# A helical minibinder against an SMI1/KNR4 family protein

The binder covered a surface of the target, an SMI1/KNR4 family protein, where exposed tryptophans and charged loops lay beside short stretches of strand and helix. The binder, 88 residues long, rested its second and third helices on this surface. All structures and binding effects described here were computed, and none was measured.

Target sequence: MSTAEHLAAIDLLRSREFPAEHGRSPCGVGGPGYHIAELLTSGDFWEDDGTQWEATSVQYDAERDGLTVLLTERWGAPQIFSLASAFERAQGDVYDDGGEAGDDGEAGAAEEIPEPWGSLSSSVPDLHLWRVDGRWIALGVSQWDKELPFQLLAVVTEIDPP

Starting binder: MRRSSRKVPELLRRLQRLVREFKRELRKSSDDEAVSKEFKEKMREMYREFRDLFFFMTFEERLAFRALFREAFDVMKEARARRARRRQ

Modelled complex:
């Protein structure tokens, strides 16, 4: 899919009503208040020696950056938004502080991070983020774990980033 | 709101079984490459189902899947290393 086709996919997401329930869509997933387009999906890395992983990572970052250059002409520079804080808040206080507070039986409660951001925080380290016509638009490169595919994602949502 | 779909625990159990079966088949078979190829195809199908259910998973369920995918990867890596040693 070319850069022009990716831009057209983003414009299509911007024009569609949000689904009432979470589910698959023709171009990815959607739910109440959001659409996510899966613009590209790589092969997996089950038998990779590391070389395909590195090449694909560079390719997907370049694809995202190429789209960002064009969208910057439309909407101005994006905010580079990290999802690391949201991921940590969704995890809660299980083992990550290492310090031994007395065992009171209450780890810090995991925070409910609203979708789509909760799910994205598990696979997308950061996003190129714009506020456009009352909605959020984001680009990101996702990978759940090193053996699984990369995806280039576009997000359109009315739900505020966490 | 994070609500687990009933399909998520079923998929997790299926992944657990696939990994155990893979380990068992590797011990029994003289043709590690064929066993690994079949397992890789099953893992590709598992990934597609995992992806479709991802937004229904709790944080803990996602971590459980990550652990099992990583275990599967490590077993495949060891199988490749054993094949390389046998060819020497």
């Amino acid at each position: 899919m070319s850069t022009a086709e990716h831009l057209a996919a983003i414009d299509l997401l911007r024009s569609r009503e949000f689904p009432a329930e979470h589910g698959r869509s023709p171009c990815g997933v959607g739910g109440p208040g959001y659409h996510i387009a899966e613009l590209l999906t790589s092969g997996d890395f089950w038998e990779d020696d590391g070389t395909q992983w590195e090449a694909t990572s560079v390719q997907y970052d370049a694809e995202r950056d190429g789209l960002t250059v064009l969208l910057t002409e439309r909407w101005g520079a994006p905010q580079i938004f990290s999802l690391a804080s949201a991921f940590e808040r969704a995890q809660g206080d299980v083992y990550d502080d290492g310090g031994e507070a007395g065992d009171d039986g209450e780890a810090g409660a995991a925070e409910e991070i609203p979708e789509p951001w909760g799910s994205l925080s598990s696979s997308v380290p950061d996003l190129h983020l714009w506020r456009v016509d009352g909605r959020w638009i984001a680009l990101g490169v996702s990978q759940w774990d090193k053996e699984l595919p990369f995806q280039l994602l576009a997000v359109v949502t009315e739900i505020d980033p966490p | 709101m994070r609500r687990s779909s009933r399909k998520v625990p079923e998929l997790l159990r299926r992944l657990q079984r696939l990994v155990r079966e893979f380990k068992r088949e590797l011990r029994k078979s003289s043709d590690d490459e064929a066993v690994s190829k079949e397992f890789k195809e099953k893992m590709r199908e598992m990934y597609r189902e995992f992806r479709d259910l991802f937004f229904f998973m709790t944080f803990e369920e996602r971590l459980a899947f990550r652990a099992l995918f990583r275990e599967a990867f490590d077993v495949m890596k060891e199988a490749r290393a054993r094949r390389a040693r046998r060819r020497q």

At one end of the site, a target loop presented Trp46 among the acidic Asp44 and Glu47. The loop from Trp144 to Pro149 formed the middle, and beyond it lay His22, Arg24, Val29 and a helical patch around Phe87. Each variant carried one mutation, made in the best design so far and compared with it.

## The Trp46 loop and the Arg24 edge

With K40L, in the binder's second helix, predicted affinity rose. Lys40 had lain against target Trp46 and Glu47, forming a salt bridge with the latter. Leucine gave up the bridge but kept both packing contacts, while binder Phe73 lost touch with target Lys146. A compact hydrophobic side chain probably suited the tryptophan ring better, and an exposed salt bridge is often worth little. The mutation was carried forward.

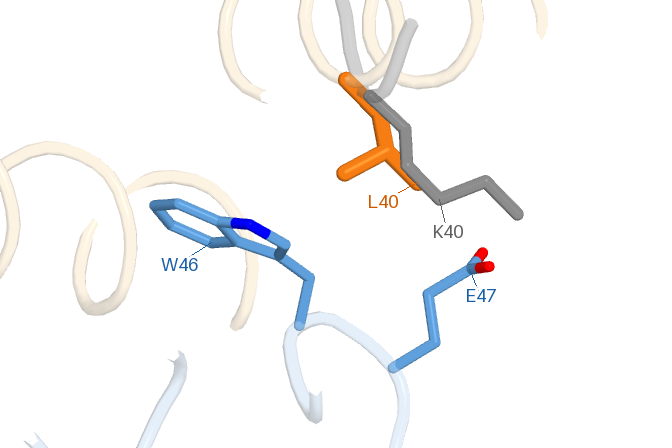
K40L beside target Trp46 and Glu47, with the old side chain in gray, the new one in orange and target residues in blue. Here and below, any dashes link polar atoms that lie close in one sampled model; only those that persist from model to model count as bonds in the text.

R51L, further along the same helix, left predicted binding about the same. Arg51 had sat close to another positive charge, target Arg24, which leucine only grazed. Any relief from repulsion was apparently too small to matter in this design, and arginine stayed.

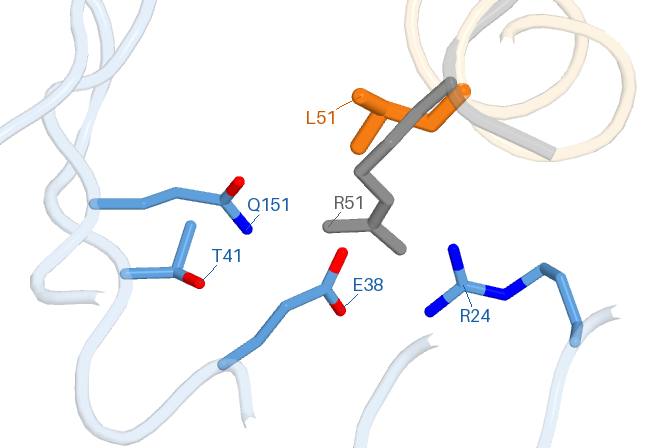
R51L with target Arg24, Glu38, Thr41 and Gln151.

S36I, also in the second helix, was neither favored nor disfavored by the calculation. Ser36 had no consistent target contact, and isoleucine just reached target Glu47. Meanwhile, binder Arg80 shifted its hydrogen bond from the backbone of target Trp46 to that of Glu47. The added bulk seemed too peripheral to be buried and was not kept.

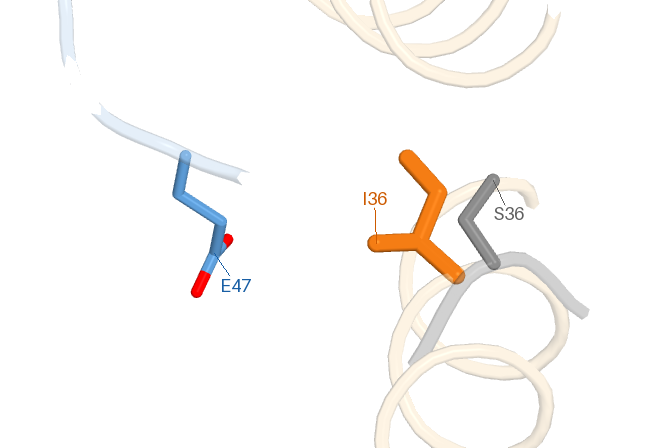
S36I near target Glu47.

Predicted affinity held steady with R80W, late in the third helix. Tryptophan traded the hydrogen bond to the target's Trp46 backbone for packing against Glu47, and binder Arg66 gained a bond to the backbone of target Trp144. These changes may have balanced, and Arg80 remained.

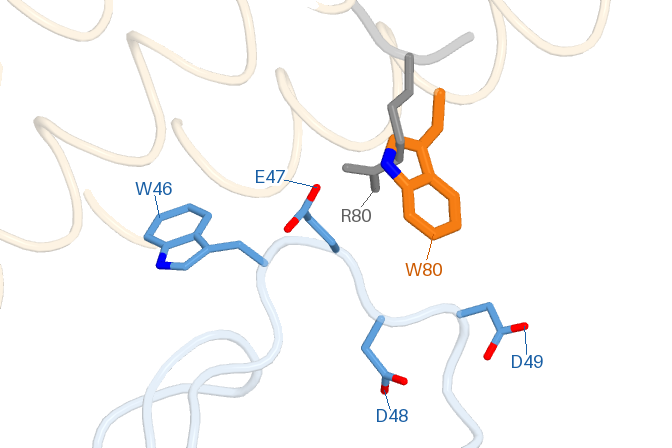
R80W with target Trp46, Glu47, Asp48 and Asp49.

## The first helix and the flanks of Trp144

R20A, in the binder's first helix, made no appreciable difference in silico. Neither side chain had a lasting contact with the target, so there was little to gain or lose. The mutation was set aside.

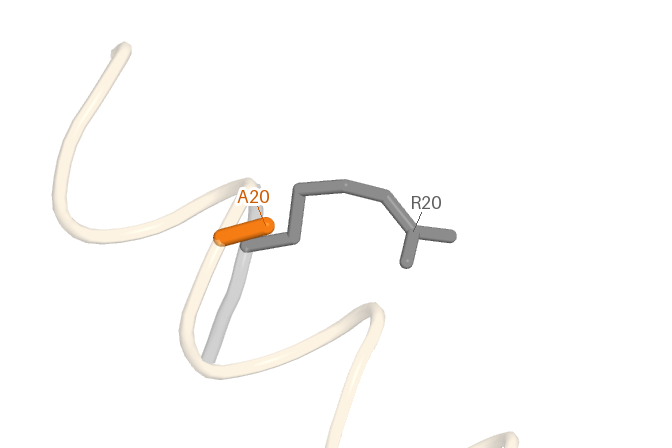
R20A, with no target residue close enough to be drawn.

R70A, in the third helix, also left predicted affinity essentially unchanged. The salt bridge to target Asp145 disappeared, with alanine only brushing Asp145 and Glu147, while binder Phe73 regained its packing on target Lys146. The bridge looked dispensable, but removing it offered no advantage.

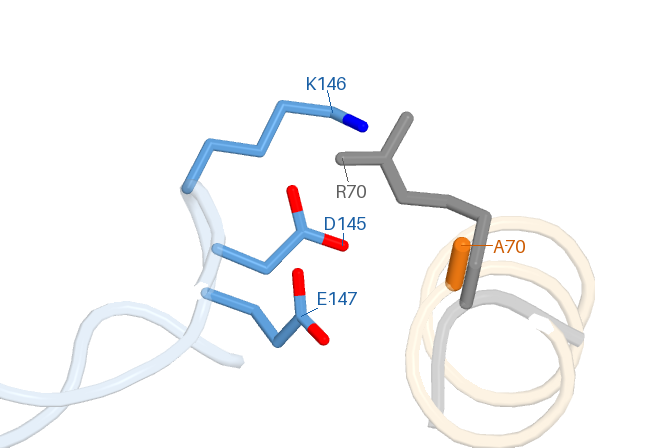
R70A facing target Asp145, Lys146 and Glu147.

R62K, earlier in that helix, performed about as well in silico as the best design so far. Like arginine, lysine hydrogen-bonded to target Ser119 and lay against Ser119 and Trp144. It lacked the salt bridge to target Glu115, and binder Arg66 lost its bond to the target's Ser122 backbone. The shared packing and hydrogen bond may have been sufficient. Arg62 was retained.

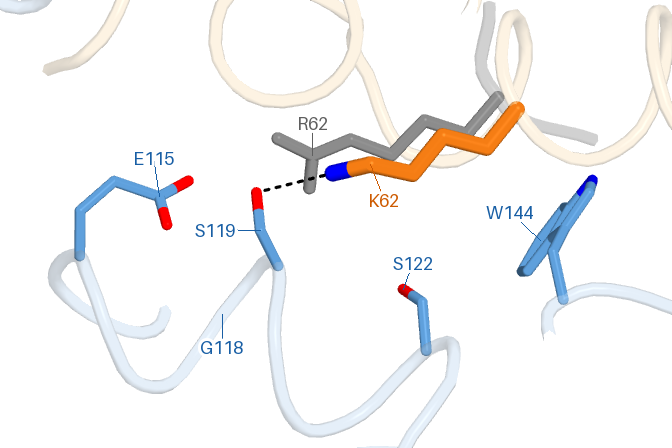
R62K among target Glu115, Gly118, Ser119, Ser122 and Trp144.

For R3A, in the binder's N-terminal loop, predicted binding was no stronger or weaker. Arg3 had made only a glancing contact with target His22, and alanine made no steady one, so little was at stake. It was not adopted.

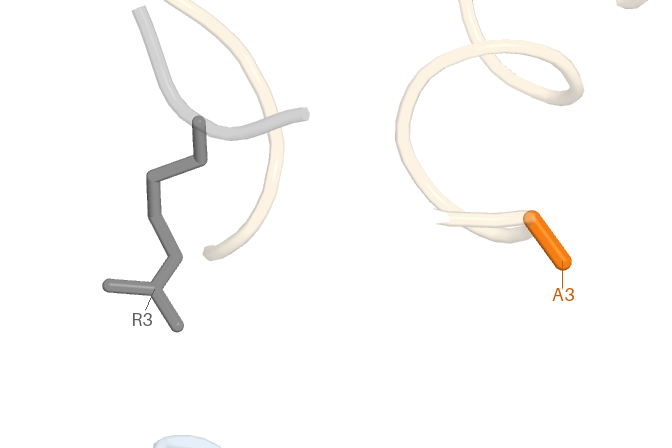
R3A, with the old binder laid onto the new pose and no target residue close enough to be drawn.

R80K had no clear effect on predicted affinity. Lysine kept the charge in the third helix but lost the hydrogen bond to the target's Trp46 backbone and scarcely met Glu47. Together with the tryptophan variant, this suggested that the bond contributed little. Arginine again stayed.

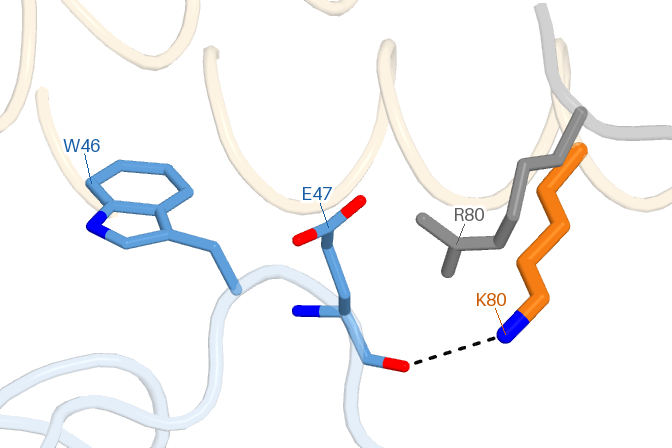
R80K near target Trp46 and Glu47.

## Around Val29 and Trp144

F55M, in the second helix, outperformed the best design so far in silico. Phe55 had spread across target His22, Val29, Tyr34, Ile36, Pro116 and Ser119, whereas methionine lay against Val29, Tyr34 and Glu115. Binder Arg51 gained a salt bridge to target Glu38, and binder Arg62 lost its hydrogen bond to target Ser119. The narrower footprint did not itself explain the gain, though a flexible side chain may have fitted this uneven surface more easily than a rigid ring. Met55 was carried forward with Leu40.

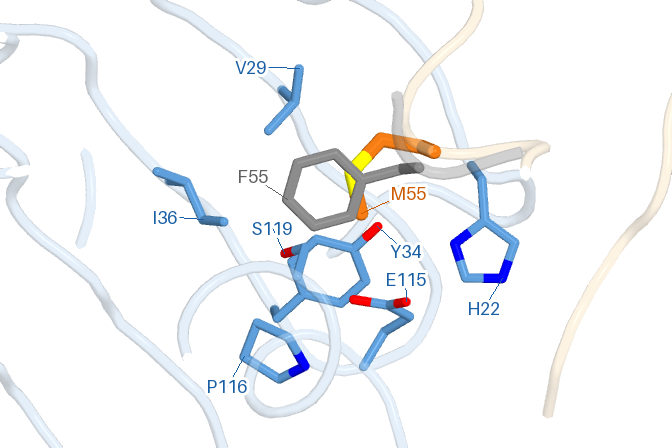
F55M among target His22, Val29, Tyr34, Ile36, Pro116 and Ser119.

The calculation was indifferent to F50M, about a turn earlier in the helix. Methionine packed against target Trp144 as phenylalanine had, suggesting that hydrophobic cover was enough there. The Arg51 bridge to target Glu38 vanished, as did the contacts of binder Met55 with target Tyr34 and binder Leu63 with target Phe87, all without evident cost. Phe50 was kept.

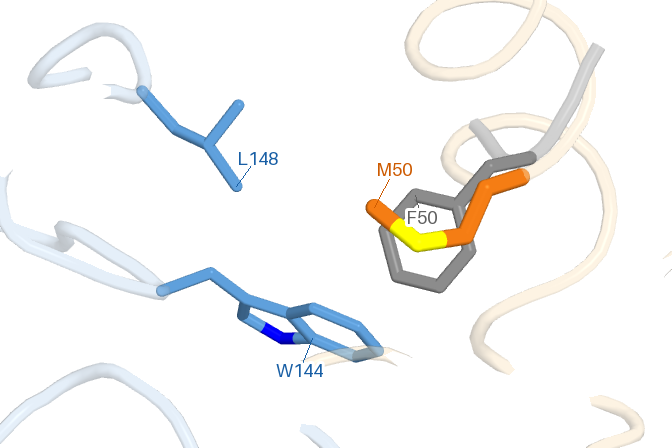
F50M beside target Trp144 and Leu148.

## His22 and the Asp145 loop

Predicted affinity barely moved with R3K. In the best design so far, Arg3 in the N-terminal loop had come to rest on target His22, and lysine did not maintain that contact. As with alanine, the loss appeared unimportant, and the variant was dropped.

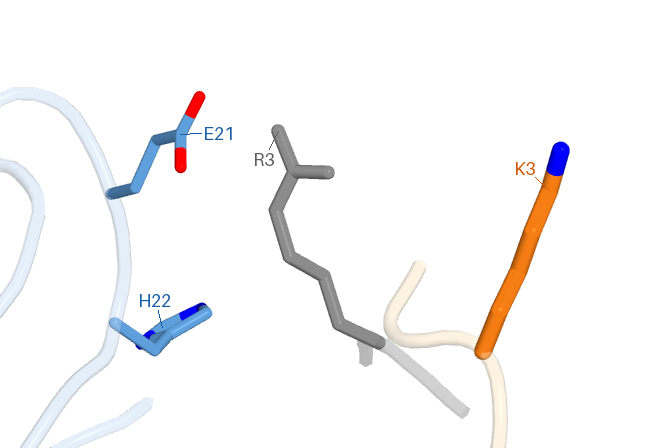
R3K near target Glu21 and His22.

R70Q, in the third helix, gave comparable predicted binding. Neutral glutamine lost the salt bridge to target Asp145 and only skimmed Asp145 and Glu147. Binder Arg66 also stopped packing on Asp145, while binder Met1 reached target Glu112. Once more the charge at position 70 seemed optional, and Arg70 remained.

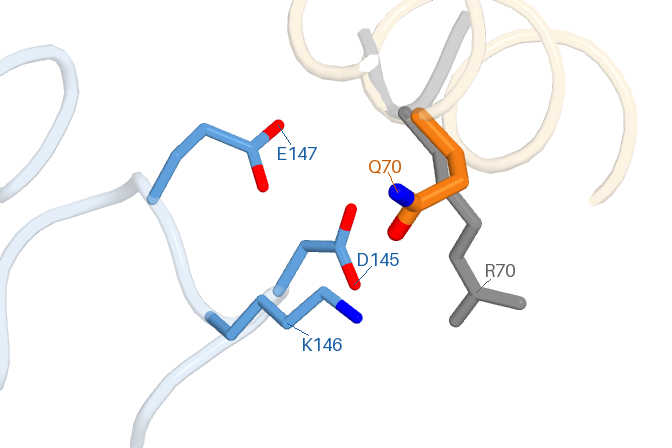
Target Asp145, Lys146 and Glu147 opposite R70Q.

## Between Arg24 and the Trp144 loop

When R51L was made in the K40L/F55M design, predicted affinity increased. Arg51 had been bridging to target Glu38 while still close to target Arg24. Leucine removed both the bridge and the like-charge pairing, and its backbone hydrogen-bonded to Arg24. Binder Phe54 gained packing on target Val29, and binder Arg62 formed hydrogen bonds to target Ser122 and the Gly118 backbone. In exchange, binder Met55 left target Tyr34, and binder Arg66 no longer packed on target Trp144 and Asp145.

The same mutation had been neutral alongside Phe55, so charge relief alone was an incomplete explanation. Leu51 and Met55 together may have let the helix settle differently. This variant became the best design so far.

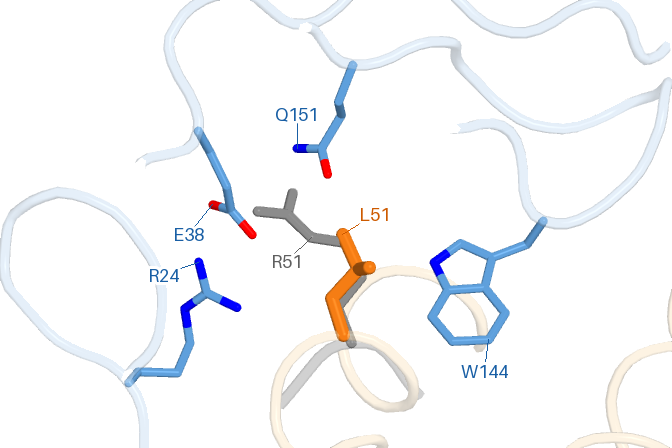
R51L with target Arg24, Glu38, Trp144 and Gln151.

F54A, in the second helix, left predicted affinity roughly level. Phe54 had touched target Val29, Ser119 and Trp144, while alanine kept only Trp144, and the Leu51 backbone bond to target Arg24 was lost. The contacts did not explain why removing a whole ring cost so little. Phe54 stayed.

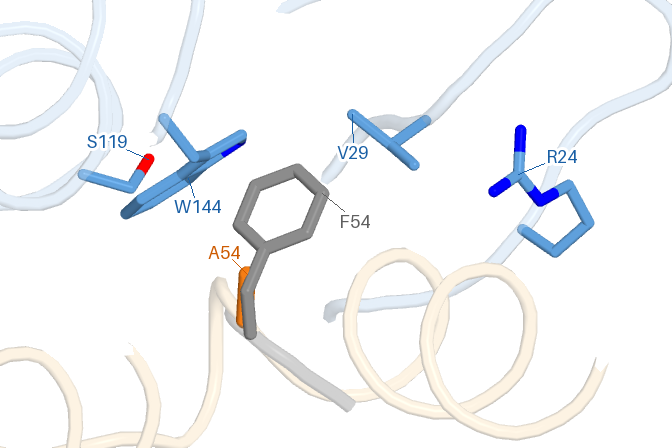
F54A with target Arg24, Val29, Ser119 and Trp144.

R70G neither outperformed nor underperformed in silico. Arg70, in the third helix, now bridged to target Asp145 and Glu147 but also lay against the positive Lys146, and glycine made only slight contact with any of them. Binder Asp52 lost its salt bridge to target Arg24, and binder Lys77 was no longer near Lys146. Lost attraction and relieved repulsion may have offset each other. Glycine, which generally weakens helices, was not retained.

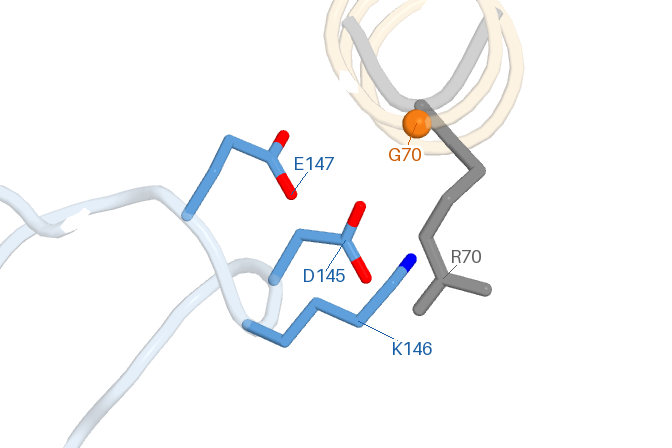
R70G across from target Asp145, Lys146 and Glu147.

With F54L, predicted binding was again much the same. Leucine packed on target Ser119 and Trp144 but missed Val29. At target Arg24, the binder lost the Leu51 backbone bond and the packing of Asp52, while binder Arg66 exchanged its bond to the target's Trp144 backbone for packing on Asp145. Both replacements at position 54 thus suggested that neither the ring nor the Leu51 bond was essential. The variant was not taken up.

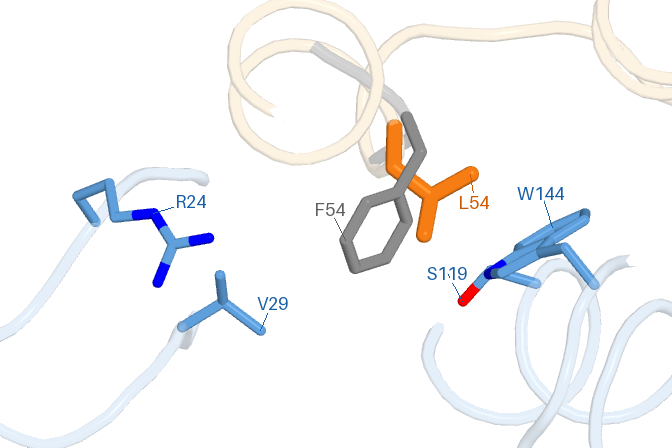
Target Arg24, Val29, Ser119 and Trp144 around F54L.

## The Phe87 patch

F59Y, early in the third helix, produced no clear change in predicted affinity. Tyrosine preserved the packing on target Phe87, Ala90 and Gln91, and added a hydrogen bond to Gln91 and a backbone-mediated one to Glu112. Binder Leu63 lost contact with Phe87, and Arg66 again swapped its Trp144 bond for packing on Asp145. The new polar contacts may simply have replaced bonds to water. Phe59 remained.

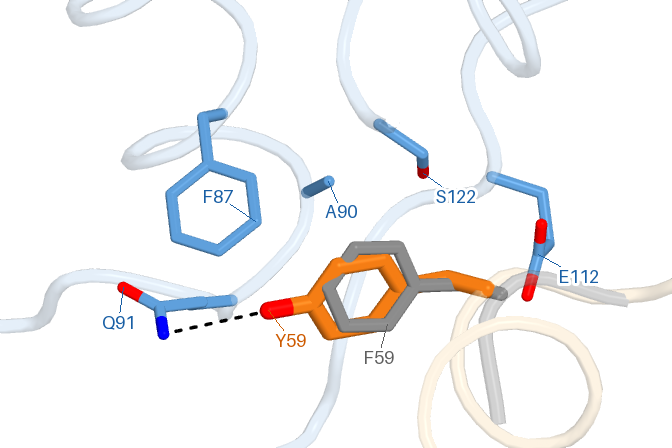
F59Y with target Phe87, Ala90, Gln91, Glu112 and Ser122.

## What the target wants from a binder

The best design overall was K40L/R51L/F55M. Its predicted binding was far stronger than that of the starting binder, and its interface was modelled with confidence.

Final binder: MRRSSRKVPELLRRLQRLVREFKRELRKSSDDEAVSKEFLEKMREMYREFLDLFMFMTFEERLAFRALFREAFDVMKEARARRARRRQ

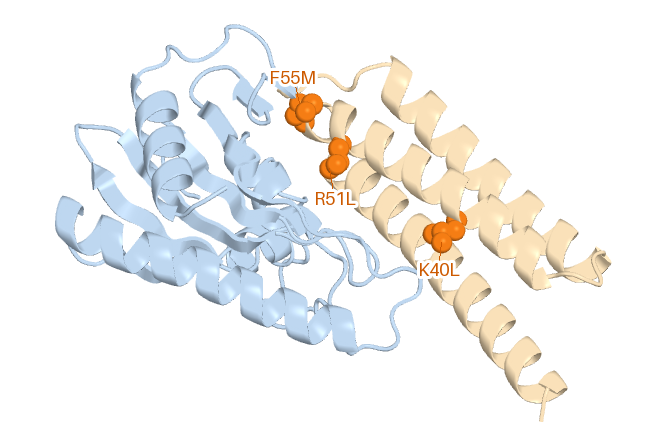
The final complex, with the target in pale blue, the binder in pale orange and the side chains changed by K40L/R51L/F55M as orange spheres.

The predictions favored nonpolar, non-aromatic side chains at three positions in the binder's second helix. These were leucine at 40 against target Trp46, methionine at 55 near target His22, Gly23 and Val29, and, with Met55 present, leucine at 51 beside target Arg24.

Much of the remaining modelled interface was hydrophobic. Binder Met43, Phe69, Ala72, Phe73 and Met76 surrounded target Trp46, and binder Tyr47 lay across target Trp144, Leu148 and Pro149. These positions were never varied, nor were the salt bridges from binder Arg44 to target Asp44 and from binder Asp52 to target Arg24. Against Trp144, the calculation accepted phenylalanine or methionine at binder position 50 and phenylalanine, leucine or alanine at 54. Either phenylalanine or tyrosine served at 59 on the Phe87 patch, and either arginine or lysine at 62 near target Ser119.

The predictions argued against keeping lysine at 40, phenylalanine at 55 or, once Met55 was in place, arginine at 51. They offered no reward for the changes tried at binder positions 3, 20, 36, 70 and 80, and little reason to pursue salt bridges or hydrogen bonds for their own sake. What they favored was well-fitted nonpolar side chains, with each mutation judged in the company of its neighbors.